Nanobody mutations against the archaeal DNA-binding protein APE_1087b

This site on APE_1087b mixes greasy and charged chemistry. Helical leucines and an isoleucine lie among acidic side chains and loop arginines, so a binder must cover hydrocarbon without leaving nearby polar groups short of partners. All structures and outcomes here come from a structure prediction model, and no binding has been measured in an assay.

Target sequence: MSYEYDDELEEIRRRKMLELQRRLEEERRREEEQARLRAQKDAILRRLLTSKARERLANLRLVRPEIAEAAENAVIQLVQTGRITPPVDDDTLVQILLELDRSTRRDFEIRIKRK

Starting nanobody sequence: QVQLQESGGGLVQAGGSLRLSCTVSGRTSSIYAMGWFRQAAGKGREFVAAMALLFESTYHTDSVKGRFTISKDSAKNTMYLQMNSLKPEDTAVYYCAHGRSVGGIDEPSGYINWGQGTQVTVSS

Predicted starting complex, target first:
Amino acid sequence: MSYEYDDELEEIRRRKMLELQRRLEEERRREEEQARLRAQKDAILRRLLTSKARERLANLRLVRPEIAEAAENAVIQLVQTGRITPPVDDDTLVQILLELDRSTRRDFEIRIKRK
Amino acid sequence: QVQLQESGGGLVQAGGSLRLSCTVSGRTSSIYAMGWFRQAAGKGREFVAAMALLFESTYHTDSVKGRFTISKDSAKNTMYLQMNSLKPEDTAVYYCAHGRSVGGIDEPSGYINWGQGTQVTVSS
């Protein structure tokens, strides 16, 4: 009688363990793929950017990773389309960042008050 | 080193059109913005339109949106301001300028090289 309840509890525990193992393996696989893609992108960027520009991107990645990724993609695109010529120096990277993060809408109240 | 020359100004009736040109000579490295500003008699210099050169994004002050279009011809090192549906309040001396940064693209203090200006007069 009591061991039948213990068997049922063990079956539930086994099923939960298998589900957890499946989830952990899927997460590991996703993490490995992301690391590979990052390494490929870093290798491309190392050839496109000066060391000072790479340092700026590395620092930016620590605090604003979404902006850093947008800038990395923009560098690659601008080089691919011929808009800029490698190596991309730090000054050019700063201008890319400013344009990406730029809010260009003027404060309408400030403009009205300038009279 | 860098020289900017405006052309295309003149007298036009309200509702008319003009195209201003800004031709650049000399080295243009470290220039990331080109802008058009205007100055009416007795007033300060005000922003009209600009282009950020890396992505070629364009910016216009509200009073000229839909009427003025900024463009460039890189082969001729020339920037244009097409001005349509001109109004008497558009009367001013128009200046083209180069900036070293896209930050503050609508502020004259962000620009380092300026043309001599071309007069645009719109009669009612």

Residues are numbered sequentially along each chain, not by an antibody scheme. Mutations are always in the nanobody, and target residues are labelled as such. Each candidate is made from and compared with the parent sequence, the best design up to that point.

1. With p.Leu54Val/p.Phe55Leu in CDR2, the modelled interface improves. Val54 keeps target Ile96 and the backbone hydrogen bond to target Arg83, while trading target Gln95 for Thr92. Leu55 still covers target Leu78, Glu99 and Leu100, exchanging Ala74 for Ile96. Both backbones now hydrogen-bond to target Glu99, which suggests that smaller side chains let the loop settle closer. The mutations are carried forward together and share the credit.

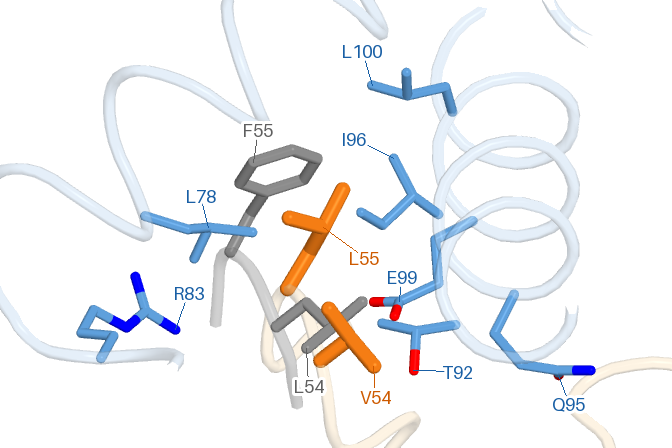
Mutations p.Leu54Val/p.Phe55Leu near target Leu78, Arg83, Ile96 and Glu99, with old side chains gray, new ones orange and target residues blue. Only one of the repeated predictions is pictured each time, with dashes for its possible hydrogen bonds; the text follows the consensus of the predictions, so the two can differ.

2. The CDR1 mutation p.Tyr32Phe scores above the parent sequence and is retained. The ring still lies against target Asp91, Thr92 and Gln95, but loses its hydroxyl's hydrogen bond to Thr92. The pose shifts: nanobody Tyr59 moves from target Arg102 to Thr104, nanobody Ser101 hydrogen-bonds to target Glu109, and nanobody Gly104 pairs backbones with target Thr104. Removing the hydroxyl may free the nanobody to sit better.

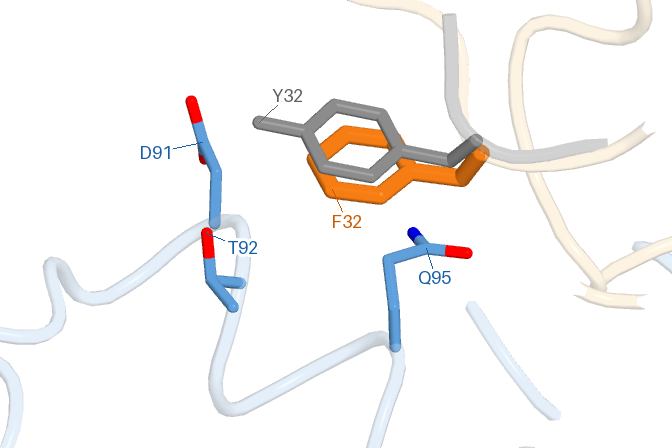
Mutation p.Tyr32Phe beside target Asp91, Thr92 and Gln95, with the old binder laid onto the new pose.

3. By the model, p.Tyr59Lys in CDR2 is far less likely to bind. Tyr59 rests against target Thr104, whereas the lysine variant has no reliable placement. A flexible cation is plausibly a poor substitute for a ring beside this arginine-bearing target loop.

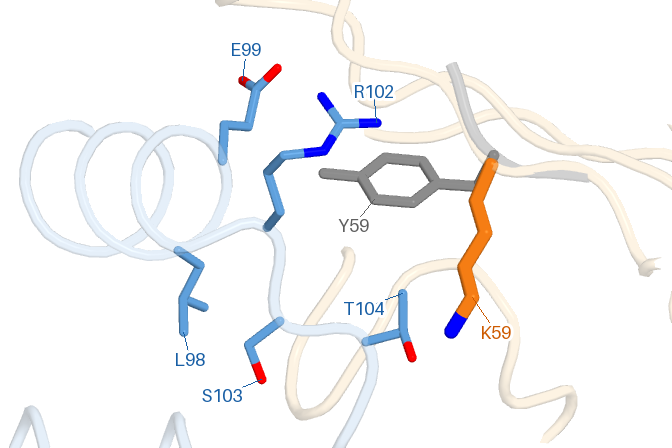
Mutation p.Tyr59Lys near target Arg102 and Thr104, with the variant laid onto the earlier design's pose.

4. The reversion p.Leu55Phe underperforms badly in silico. Leu55 fits among target Leu78, Ile96, Glu99 and Leu100, but with phenylalanine the model cannot dock the nanobody with confidence. The rigid ring may be too bulky for this hydrophobic patch.

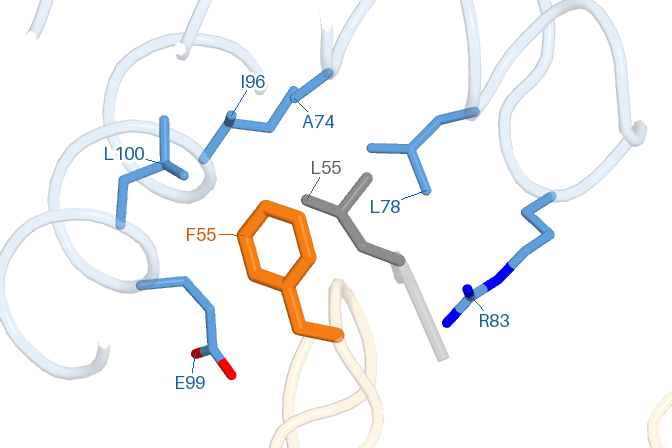
Mutation p.Leu55Phe among target Ala74, Leu78, Ile96 and Leu100.

5. In CDR2, p.Leu53Lys is predicted to stabilize the complex and joins the parent sequence. Leucine and lysine alike only graze target Glu99, so the contacts do not explain the gain. Lysine may suit an exposed position, or be weakly drawn to the target's acidic groups.

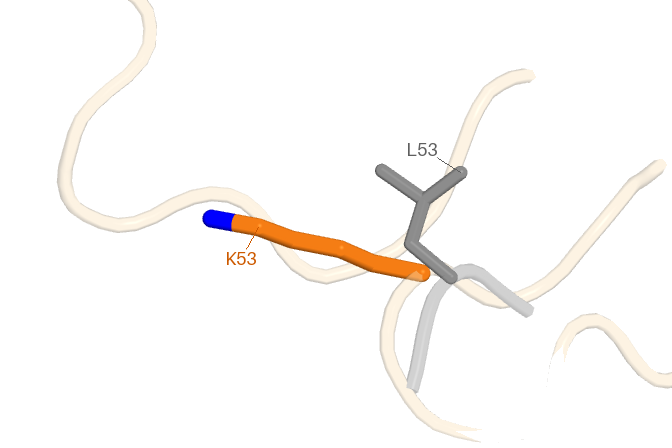
Mutation p.Leu53Lys, with no target residue close enough to be drawn.

6. The modelled interface deteriorates with p.Tyr59His. Histidine leaves target Thr104 to touch and hydrogen-bond with target Arg102. Nanobody Phe32 loses target Asp91, and the CDR3 hydrogen bonds to target Glu109 and Thr104 disappear. The smaller ring's new bond apparently fails to repay the wider disturbance.

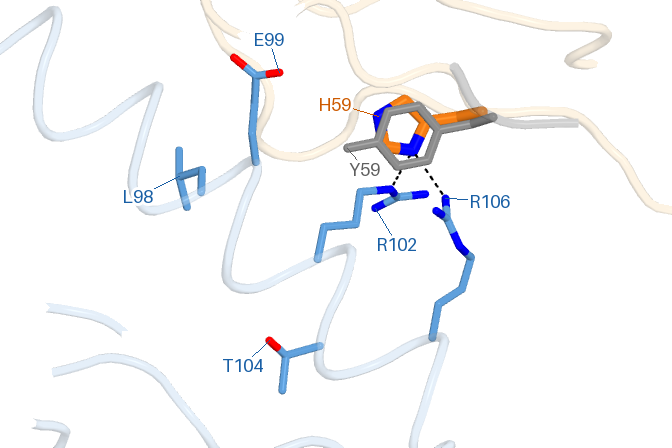
Mutation p.Tyr59His near target Arg102 and Thr104.

7. The pair p.Leu55Phe/p.Gly104Ser scores far below the parent sequence. Phe55 adds target Ala74 and Ile96, but its neighbours lose backbone hydrogen bonds, Val54 to target Arg83 and Glu56 to target Glu99. In CDR3, Ser104 has no lasting contact where glycine paired with target Thr104. This candidate cannot separate the effects of the mutations.

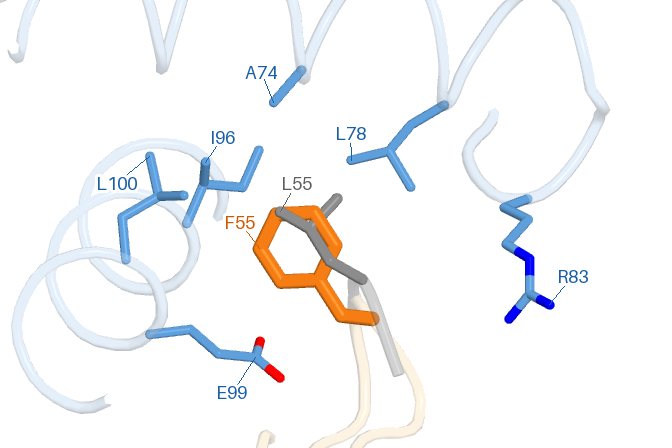
Mutation p.Leu55Phe among target Ala74, Leu78, Arg83 and Glu99.

8. With p.Ser57Arg in CDR2, predicted binding is essentially unchanged. Like serine, arginine lies against target Glu99 and bonds to it through the backbone, while its side chain hydrogen-bonds to the main chain of target Glu99 and Asp101. Repulsion from nearby target Arg102 may cancel any gain, and Ser57 stays.

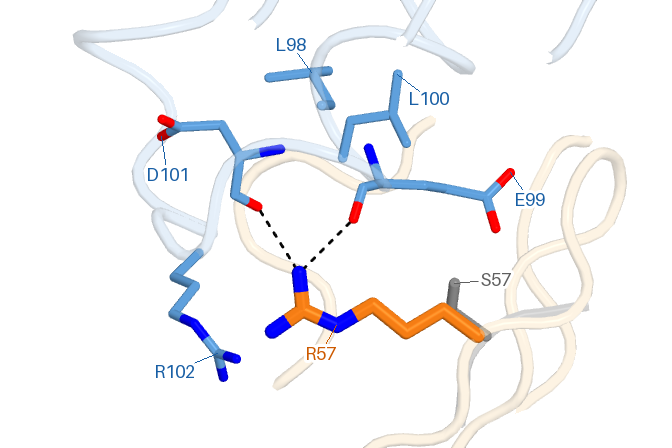
Mutation p.Ser57Arg beside target Glu99, Asp101 and Arg102.

9. Made alone, now with Lys53 present, p.Leu55Phe is predicted to destabilize the complex severely. The ring adds target Ala74 and Ile96, but the pose shifts, and nanobody Glu56 and Ser57 lose their backbone hydrogen bonds to target Glu99. Extra hydrophobic contact seems to come at the cost of prying the loop away. Phenylalanine thus suffices for a large drop without the serine of candidate 7.

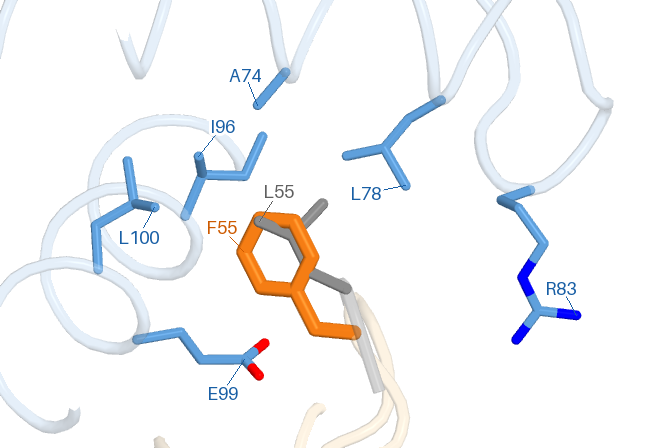
Mutation p.Leu55Phe near target Ala74, Ile96, Glu99 and Leu100.

10. The combination p.Phe32Leu/p.Tyr59Asn falls far below the parent sequence in silico. It removes the rings that meet target Asp91, Thr92 and Gln95 on one side and target Thr104 on the other, and no dependable pose emerges. Either substitution, or both, could be responsible.

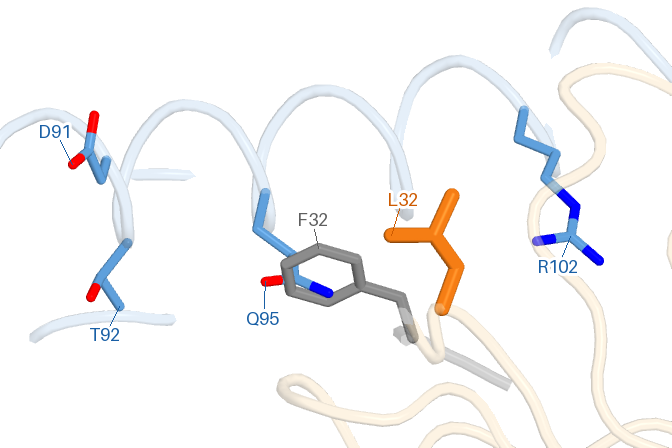
Mutation p.Phe32Leu near target Asp91, Thr92 and Gln95.

11. The CDR3 mutation p.Glu107Gln scores level with the parent sequence and is not kept. Neither residue makes a persistent target contact, so the charge here appears to matter little.

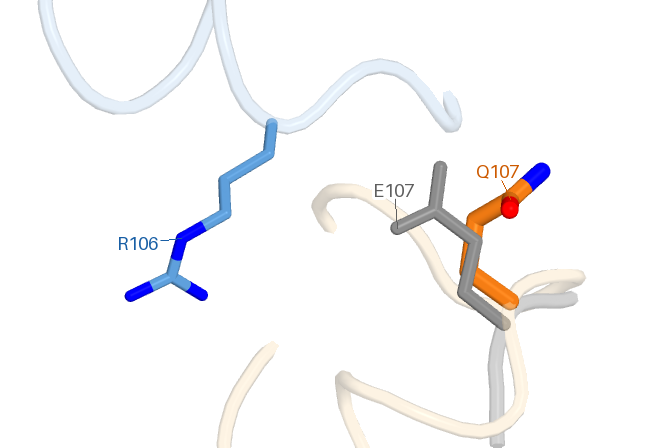
Mutation p.Glu107Gln near target Arg106.

12. Also in CDR3, p.Ile105Val performs much like the parent sequence in silico. The shorter valine no longer reaches target Thr104, and nanobody Tyr59 and Gly104 let go of it too. Contact with this threonine therefore seems dispensable, though Ile105 stays.

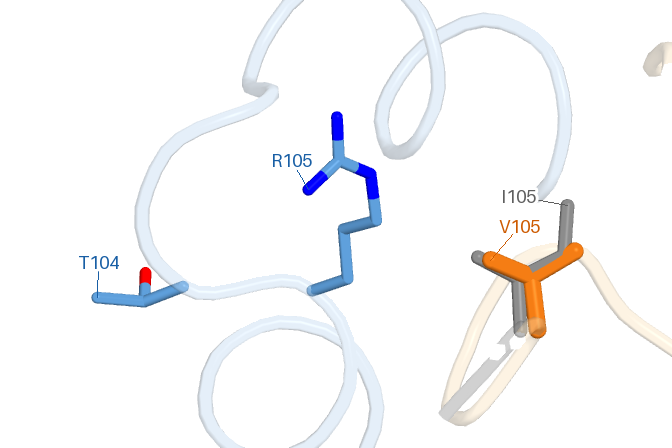
Mutation p.Ile105Val beside target Thr104 and Arg105.

13. With p.Ser101Tyr in CDR3, the modelled interface deteriorates sharply. Serine hydrogen-bonds to target Gln95 and Glu109. Tyrosine holds Gln95 through its backbone, loses Glu109 and leans on target Leu98, Glu99 and Arg102. The pose shifts and CDR2 loosens its grip on target Glu99, suggesting that the space suits a small polar side chain.

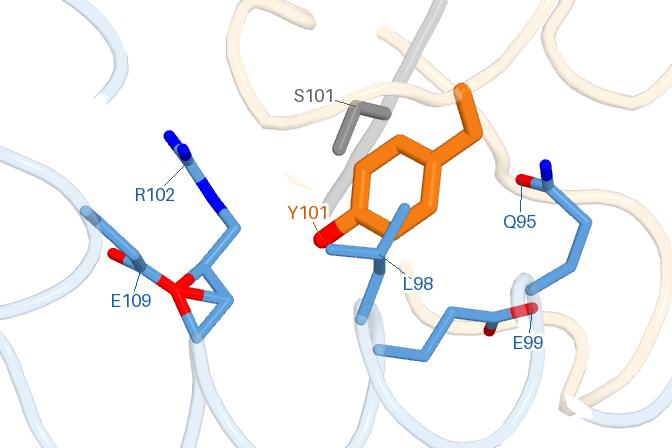
Mutation p.Ser101Tyr among target Gln95, Leu98, Glu99, Arg102 and Glu109.

14. By the model, p.Leu55Met is about as likely to bind as the parent sequence, which keeps its leucine. Methionine trades target Leu78 for Ala74 and Ile96. Its backbone bonds to target Arg83 as well as Glu99, while nanobody Val54 loses its bonds to both. A flexible chain can probably adapt where a phenyl ring cannot.

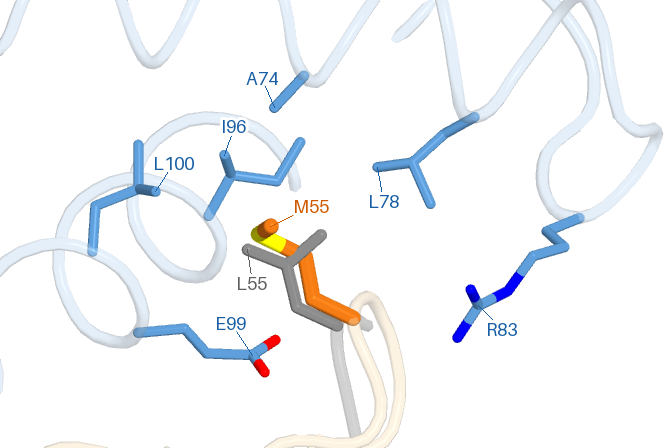
Mutation p.Leu55Met among target Ala74, Leu78, Arg83, Ile96 and Glu99.

15. The mutation p.Ser57Asp is predicted to destabilize the complex greatly. Serine's hydrogen bonds to target Glu99 give way to one carboxylate facing another, and nanobody Ser101 loses target Glu109. Since the much larger arginine is tolerated, charge repulsion is a likelier cause than size.

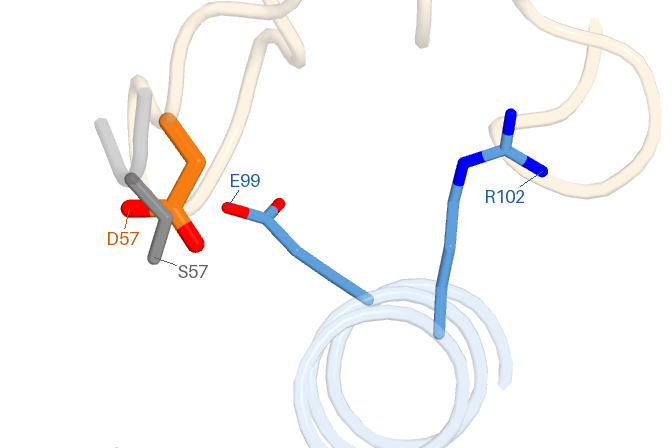
Mutation p.Ser57Asp beside target Glu99 and Arg102.

16. In CDR3, p.Val102Met scores far below the parent sequence. Methionine preserves valine's backbone bond to target Gln95 and its contact with target Leu98 and Glu99, so local contacts do not explain the drop. The pose shifts, however, and nanobody Phe32, Ser57 and Tyr59 each lose a contact. The longer chain may push the partners out of register.

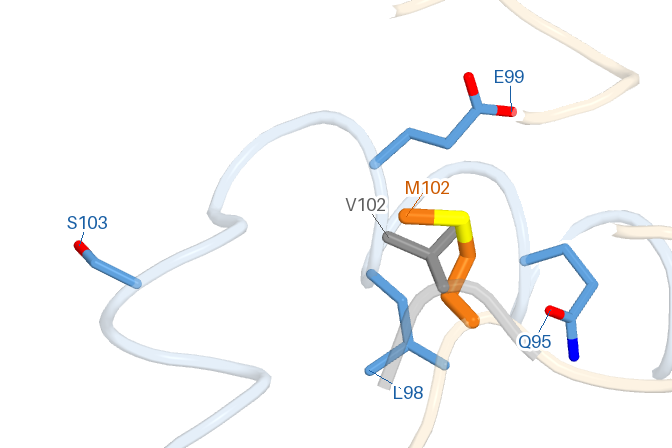
Mutation p.Val102Met against target Gln95, Leu98 and Glu99.

17. The model makes p.Phe32Pro much less likely to bind and finds no trustworthy pose. Proline removes the flat surface that covers target Asp91, Thr92 and Gln95, and may also distort the CDR1 backbone.

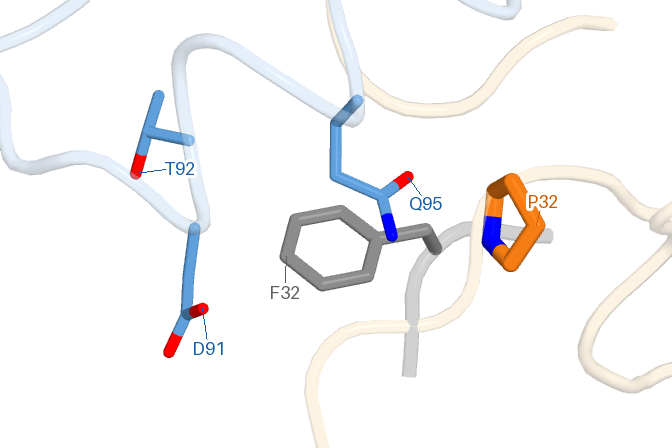
Mutation p.Phe32Pro near target Asp91, Thr92 and Gln95.

18. The pair p.Val54Ile/p.Leu55Phe underperforms heavily in silico. Ile54 exchanges target Thr92 for Leu78 and Gln95, and Phe55 adds target Ile96. Nanobody Glu56 and Ser57 lose their backbone bonds to target Glu99, as they do with phenylalanine alone. Isoleucine offers no rescue, and its own effect is unknown.

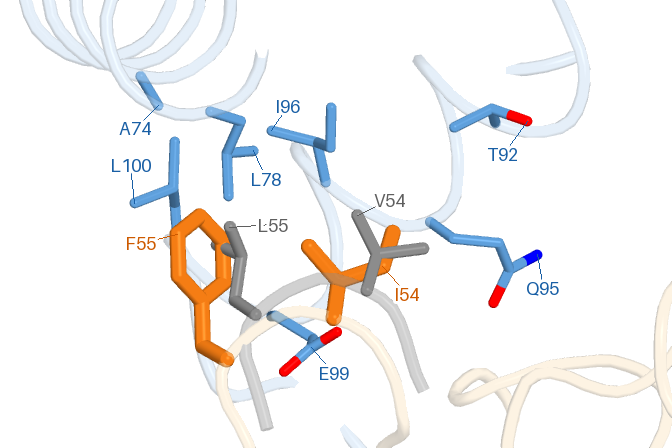
Mutations p.Val54Ile/p.Leu55Phe among target Leu78, Thr92, Gln95, Ile96 and Glu99.

The best design overall is candidate 5, carrying p.Tyr32Phe/p.Leu53Lys/p.Leu54Val/p.Phe55Leu. It scores far above the starting nanobody, and its interface is predicted with confidence.

Final sequence: QVQLQESGGGLVQAGGSLRLSCTVSGRTSSIFAMGWFRQAAGKGREFVAAMAKVLESTYHTDSVKGRFTISKDSAKNTMYLQMNSLKPEDTAVYYCAHGRSVGGIDEPSGYINWGQGTQVTVSS

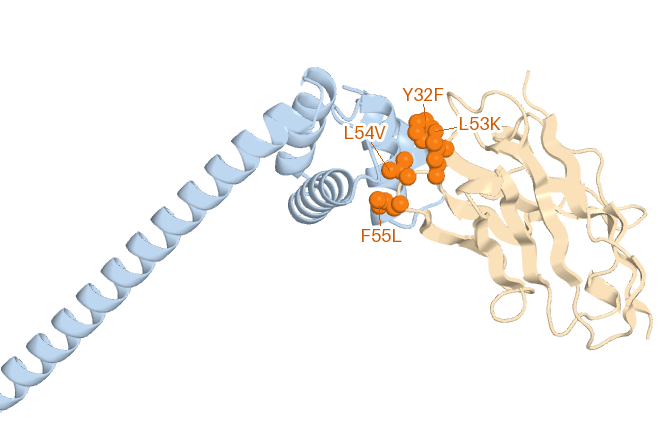
The whole final complex, with the target pale blue, the binder pale orange and side chains that differ from the start as orange spheres.

The predictions favor a CDR2 that wraps target Glu99 with backbone hydrogen bonds from positions 54 to 57, while Glu56 forms a salt bridge with target Arg83. They prefer compact Val54 beside target Thr92 and Ile96, with leucine or methionine at 55 in the hydrophobic patch around target Leu100. Position 57 suits a hydrogen-bond donor such as serine or arginine, and position 53 favors lysine over leucine.

Around this core, the model favors phenylalanine at 32 over target Asp91, Thr92 and Gln95, and tyrosine at 59. In CDR3 it favors small polar Ser101 toward target Gln95 and Glu109, and short hydrophobic Val102 against target Leu98, while positions 105 and 107 tolerate conservative changes. It disfavors phenylalanine at 55, an acid at 57, extra bulk at 101 or 102, proline at 32, and lysine or histidine at 59. Added contacts are not predicted to help when they cost CDR2 its hold on target Glu99.